# A minibinder for a C4-dicarboxylate-binding protein

The target is the C4-dicarboxylate ABC transporter substrate-binding protein from Gammaproteobacteria.

Target sequence: MFKRNLMLALACLLPLSVSAANYSIGTGGQSGIYYPFGGALAKVWSEHVPEVNAKAEVTAASVENTIKVVRGDMIAGIAMGNVVLDAYNGQGKFPSKMPVKTLFALYPNLVHTLTLEKSGINSLADLKGKRVSLGAPGSGTAVTSAALLESIGIDVEKDIKAVYLNYSETTNALANGQVDAGFIVGGQGVGAVTQVALTHKIKVLSISDAESQAFVTANPAYSSYDIPADVYNNVGEVSTLSVWNVLVVNANMDDDMAYNLTKAAYENMGDIRKVVKMAEMTTPQNASRLQGVPLHPGAKKYLDSVSK

Starting binder: MKKTEEEKEKELEFFMKASDVFFPIIRKHTDDEERNNYLFEIFFRQFKKYILEGPDSLSVDDFLKLVLKEIFKNS

Structure prediction before any mutation:
Amino acid sequence: MFKRNLMLALACLLPLSVSAANYSIGTGGQSGIYYPFGGALAKVWSEHVPEVNAKAEVTAASVENTIKVVRGDMIAGIAMGNVVLDAYNGQGKFPSKMPVKTLFALYPNLVHTLTLEKSGINSLADLKGKRVSLGAPGSGTAVTSAALLESIGIDVEKDIKAVYLNYSETTNALANGQVDAGFIVGGQGVGAVTQVALTHKIKVLSISDAESQAFVTANPAYSSYDIPADVYNNVGEVSTLSVWNVLVVNANMDDDMAYNLTKAAYENMGDIRKVVKMAEMTTPQNASRLQGVPLHPGAKKYLDSVSK
Amino acid sequence: MKKTEEEKEKELEFFMKASDVFFPIIRKHTDDEERNNYLFEIFFRQFKKYILEGPDSLSVDDFLKLVLKEIFKNS
């Protein structure tokens, strides 16, 4: 009894000003946007949230980040909204409902359906019989493009001549006449689309209201998005689909921690924007862009206090 | 036949353990998120086939051997 009480007393004498706990933010590959975004966010949290010392960690992105957050191995992860919705509902690549919530949405992934202006292709339906790049194998682009075409009755194995190319391969194949159209799911102003628009007369196809509604009904993590005119050289306004990248956390995160992390991020977003231009889209007004997955109560508390 | 809560918990624990071993392997192999997502699609198809819907009990190691065999079958 005395020795046990002495050990408890010695433990109580440890400094109360213990250094911040070490946390990881799950991101993606070093060449992607997730890594520098997570790095800038980690710096903001480490500088402005007492007891948090965060770092960005290279991962296999959305699915790994979501799993690691659920396990408690990471404080937060950057993930595509459709992955987080699947986790929340226990569907897709998740065997059961996962205890996840979001702090806020970061920036959108936008569906770009590219063709040359001279192609005569004016709609998704015109892709029947055409050579179409669906995106790299296993990519979010490939999953999204196939799902979109399927939603309008186009069987990608029977109705098109599908190829699976990354961003630069897609735009090169389009420019060289090796494909008739190509899909790129990426941020507004994505480099591959920006570059090909400067060197060739391209069209970015709009998705009709009916096509958009059909897709969103089956894929509720997506929503309509209008790309402004002149984002791409000589390309007008484009009505398309978006799926937002979000900051996913364990549902059981402490409410004050979630509040403080959210507050620190938004109050210092200027520092994040200096590193990652996409953070221009990371606003309180966009925080709830992922429908069907609740904001963490602590994040919601902050957002309610600043949105009115 | 309805799964019990304990059976669902064992399946989830298996999923978490197997994925935790799998992610470092694919990260070493490729830095490409698109390729990593494709490899995880294969992982989950095998998990559904052998763990969720299969009658057999497999160790994590034996399950991952099946996953890797499937990944390299079309290499």

Every structure and binding effect described here is computed, and none is measured.

## The two helices against target A60 to R71

The first candidate carries F23Y, in the binder's first helix, and ranks worse than the starting design. Binder F23 rests against target A60, V63, E64 and I67. Tyrosine adds only a hydroxyl, which may be costly to bury in this largely nonpolar patch, but the model finds no reliable pose in which to check.

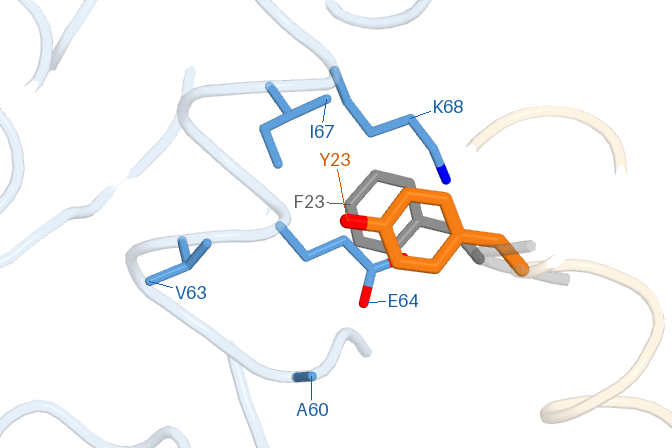
F23Y near target A60, V63, E64 and I67, with the old side chain gray, the new one orange and target residues blue. These views use one predicted model apiece and draw its polar contacts as dashes; only those that persist from model to model count as bonds in the text.

For N37L, in the second helix, the predicted effect is negative. Binder N37 only grazes target A60 and G138, and the leucine variant cannot be placed with confidence. Leucine's shape may fit poorly, though these sparse contacts do not explain the loss.

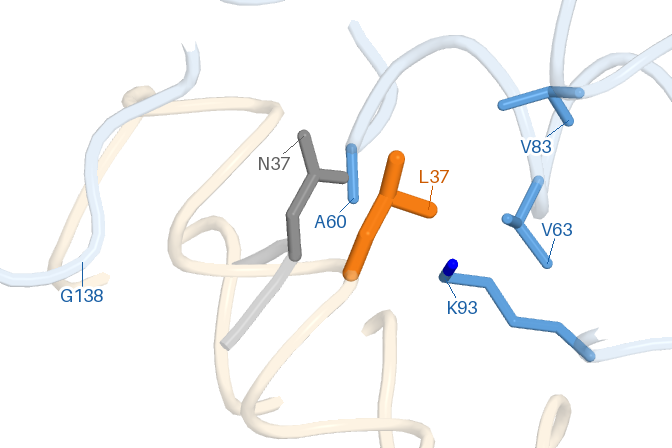
N37L among target A60, V83, K93 and G138.

F23E/E34V, one swap in each helix, ranks far worse. It puts a carboxylate where the binder's ring meets nonpolar side chains and acidic target E64, and removes the glutamate that touches target S139. No dependable pose emerges. Charge burial and repulsion are plausible causes, but the two swaps cannot be judged separately.

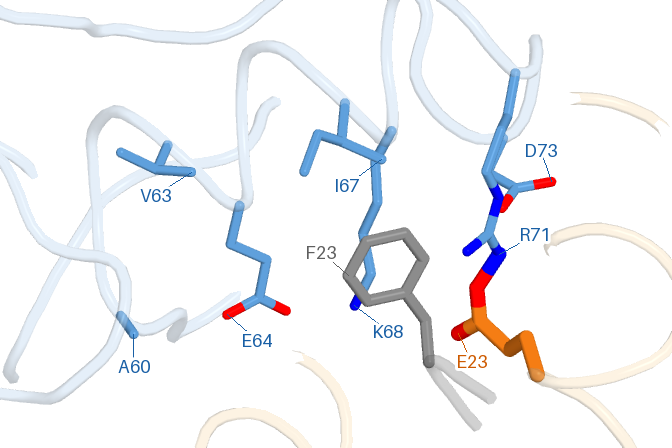
F23E beside target V63, E64 and I67.

With M16L, in the first helix, the predicted effect is neutral. Binder M16 lies against target I67, R71 and M98, whereas the shorter leucine just brushes I67 and R71. Elsewhere, binder E33 and E34 gain hydrogen bonds to target S62 and T141, respectively, perhaps offsetting the looser fit. The starting design remains the incumbent, the best design so far.

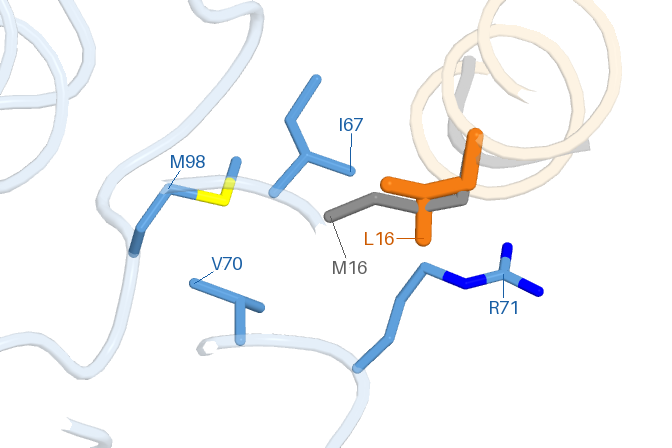
M16L facing target I67, V70, R71 and M98.

The candidate with F23R/Y38L is far less likely to bind, by the model. A flexible, charged arginine replaces the binder's ring at the V63 and I67 patch of the target, while the second helix loses the tyrosine lying on target P137 and G138. The new pose is uncertain, and losing either aromatic surface could be responsible.

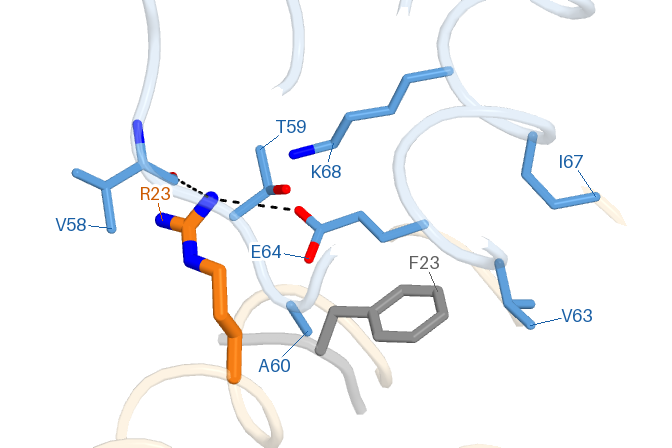
F23R near target A60, V63, E64 and I67.

F15I/F23T, both in the first helix, ranks far worse. Binder F15 contacts target I67 and P95, so the two original rings share I67 as a partner. Smaller, beta-branched side chains probably cover this surface less well and also suit a helix less. There is no trustworthy pose, and neither swap is isolated.

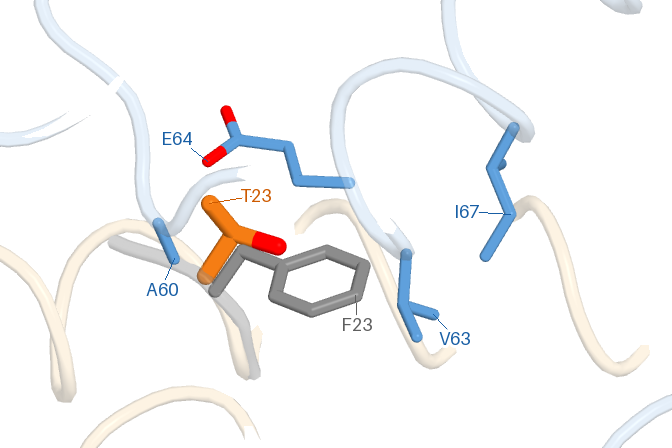
F23T with target A60, V63, E64 and I67.

F15M alone has a negative predicted effect. Methionine keeps the position nonpolar, yet the model no longer settles on a pose. Target I67 and P95 may need the broad, rigid face of a ring as well as hydrophobicity.

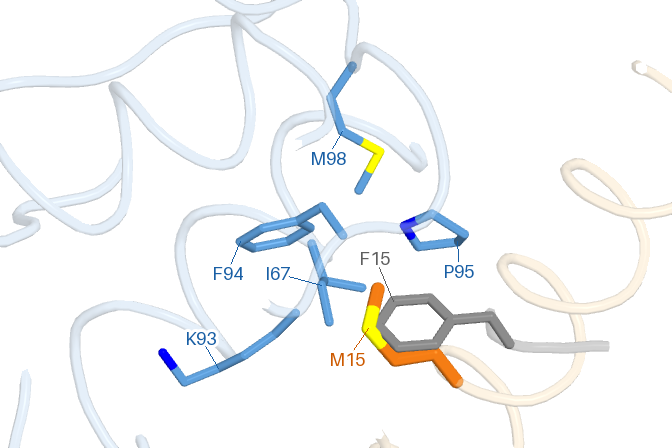
F15M near target I67, F94, P95 and M98.

## The charge pairs at target E64 and K93

R27Y, late in the first helix, ranks far worse. Binder R27 leans on target T59 and forms a salt bridge with E64, despite the nearby positive charge of target K68. Tyrosine cannot supply that ion pair, and its placement is unresolved. The attraction to E64 seems to outweigh any repulsion from K68.

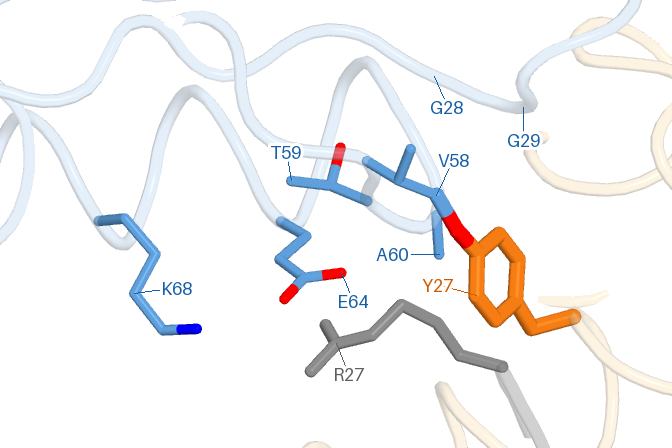
R27Y beside target T59, E64 and K68.

Next comes R27G/E41D, which is less likely to bind, by the model. Glycine removes the side chain paired with target E64 and may loosen the helix. In the second helix, aspartate keeps the charge that pairs with target K93 but has less reach. Either change could matter, and no reliable pose shows whether the K93 bridge survives. The starting design is still the incumbent.

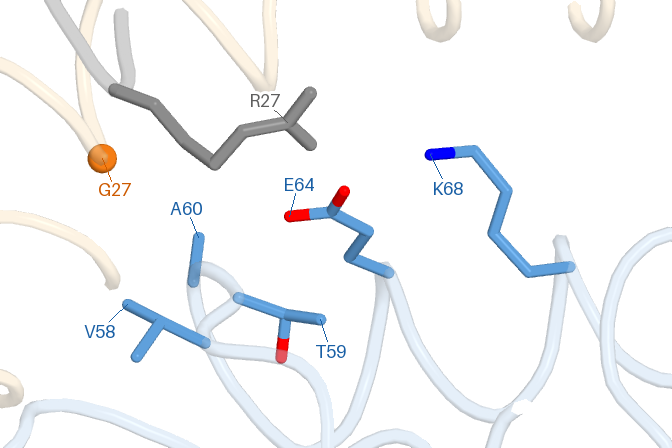
R27G near target T59, A60, E64 and K68.

## The binder's loop and the helices on either side

E33D, at the start of the second helix, ranks better and becomes the incumbent. Binder E33 touches target A61; aspartate keeps that contact and adds a hydrogen bond to the backbone of target G29. Since the charge is unchanged, the gain probably comes from a shorter, less flexible side chain holding its carboxylate in a more useful place.

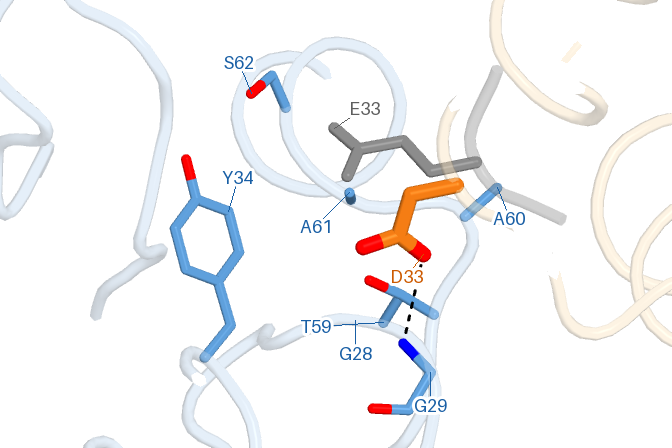
E33D among target G29, Y34, A61 and S62.

On that background, F15R has a strongly negative predicted effect. Target I67 and P95, the partners of the binder's phenylalanine, offer nothing to compensate a buried charge. Although the pose is undetermined, this result and the milder loss with methionine suggest a site that prefers a nonpolar ring.

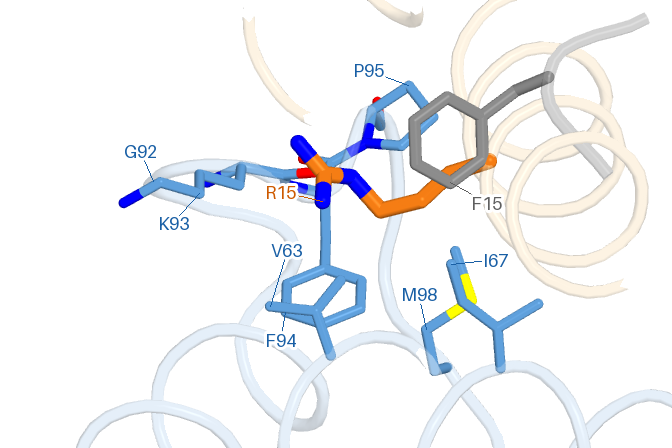
F15R laid onto the incumbent's pose, near target I67, F94 and P95.

M16F/N36S changes both helices and is more likely to bind, by the model, so both swaps join E33D in the incumbent. Binder F16 sits against target I67 and R71 without methionine's contact to M98, and S36 only skims target A60, which asparagine met more fully. Binder D33 gains hydrogen bonds to the side chain and backbone of target S62, while binder F23 and D31 lose their packing against target A60 and G29, respectively. The new ring or the altered seating around D33 could explain the gain, and neither swap can take the credit alone.

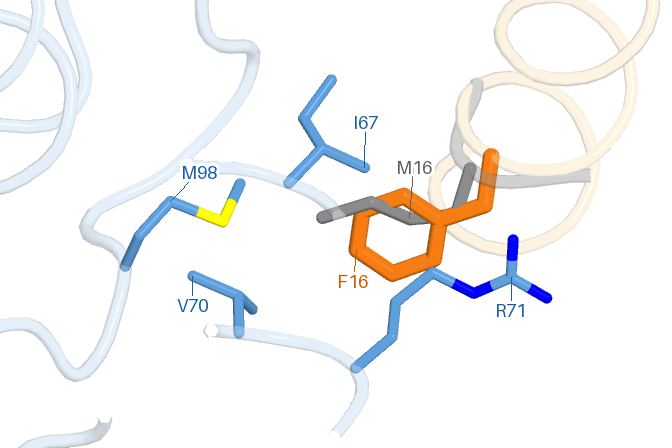
M16F facing target I67, V70, R71 and M98.

D31S/D32M, in the loop between the helices, ranks worse and is dropped. In the incumbent, binder D31 forms a hydrogen bond with target S31; the replacement serine makes only glancing contact with target G29 and S31. Binder position 32 has no consistent partner before or after. Binder S36 gains a hydrogen bond to the backbone of target A60, but binder E34 loses its bond to the backbone of target T141. The lost bonds may outweigh the new one, or the loop may favor a different shape.

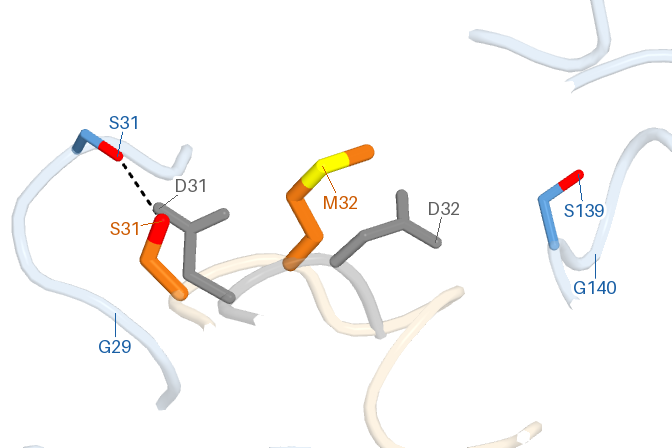
D31S/D32M near target G29, S31, S139 and G140.

For N37V, in the second helix, the predicted effect is positive, and the swap is kept. In the incumbent, binder N37 sits loosely among target S62, V63, M80, V83 and K93. Valine settles against V83 and K93, suggesting that a compact nonpolar group fills this space better than an amide. Leucine's earlier loss may reflect its greater length, but it was tested in the starting design, where the position had different neighbors.

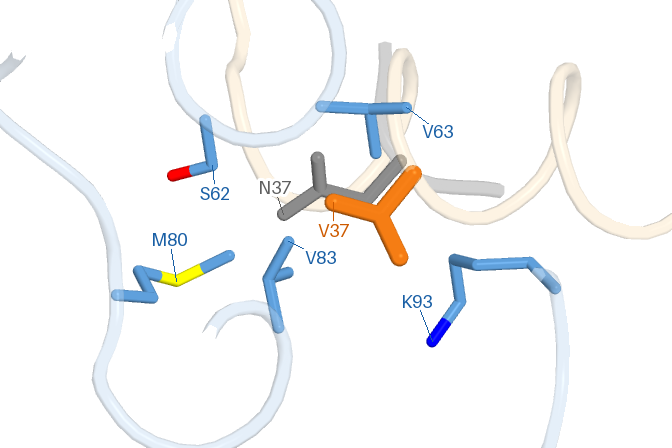
N37V among target V63, M80, V83 and K93.

## The interface as a whole

The best design carries M16F/E33D/N36S/N37V. It ranks far better than the start, and its interface is predicted with confidence.

Final sequence: MKKTEEEKEKELEFFFKASDVFFPIIRKHTDDDERSVYLFEIFFRQFKKYILEGPDSLSVDDFLKLVLKEIFKNS

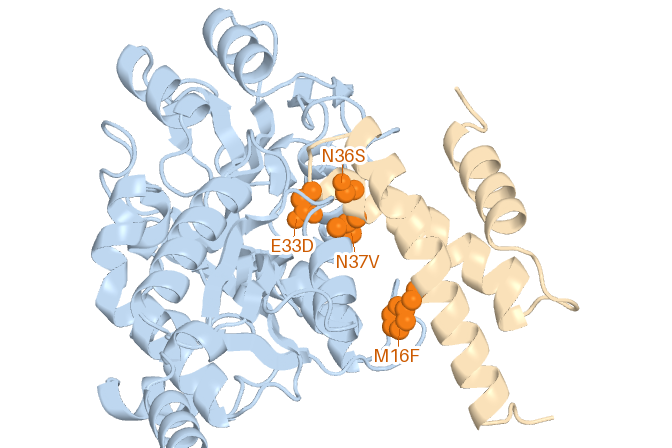
The final complex, with the target pale blue, the binder pale orange and the side chains that differ from the start as orange spheres.

The predictions favor a binder that covers target V63, I67 and P95 with nonpolar rings. Phenylalanine is preferred at binder positions 15 and 23, where even methionine and tyrosine, respectively, rank worse. Position 16, against target I67 and R71, is more tolerant: leucine is neutral, and phenylalanine is favorable together with serine at 36. Binder F40, F44 and F47 extend the aromatic face over target V63 and the G92 to P95 loop, though no swap tests them. At binder position 37, the model favors compact valine against target V83 and K93.

Around this core, the modelled salt bridges join binder R27 to target E64, binder E41 to target K93, and the untested binder D20 to target R71. The short acid at binder position 33 finishes with hydrogen bonds to target Y34 and S62, while binder E34 reaches the backbone of target T141.

The predictions argue against replacing the rings at binder positions 15 and 23, especially with charged groups, and against giving up the arginine at 27. On narrower evidence, they also disfavor leucine at 37 and removing both aspartates from the binder's loop.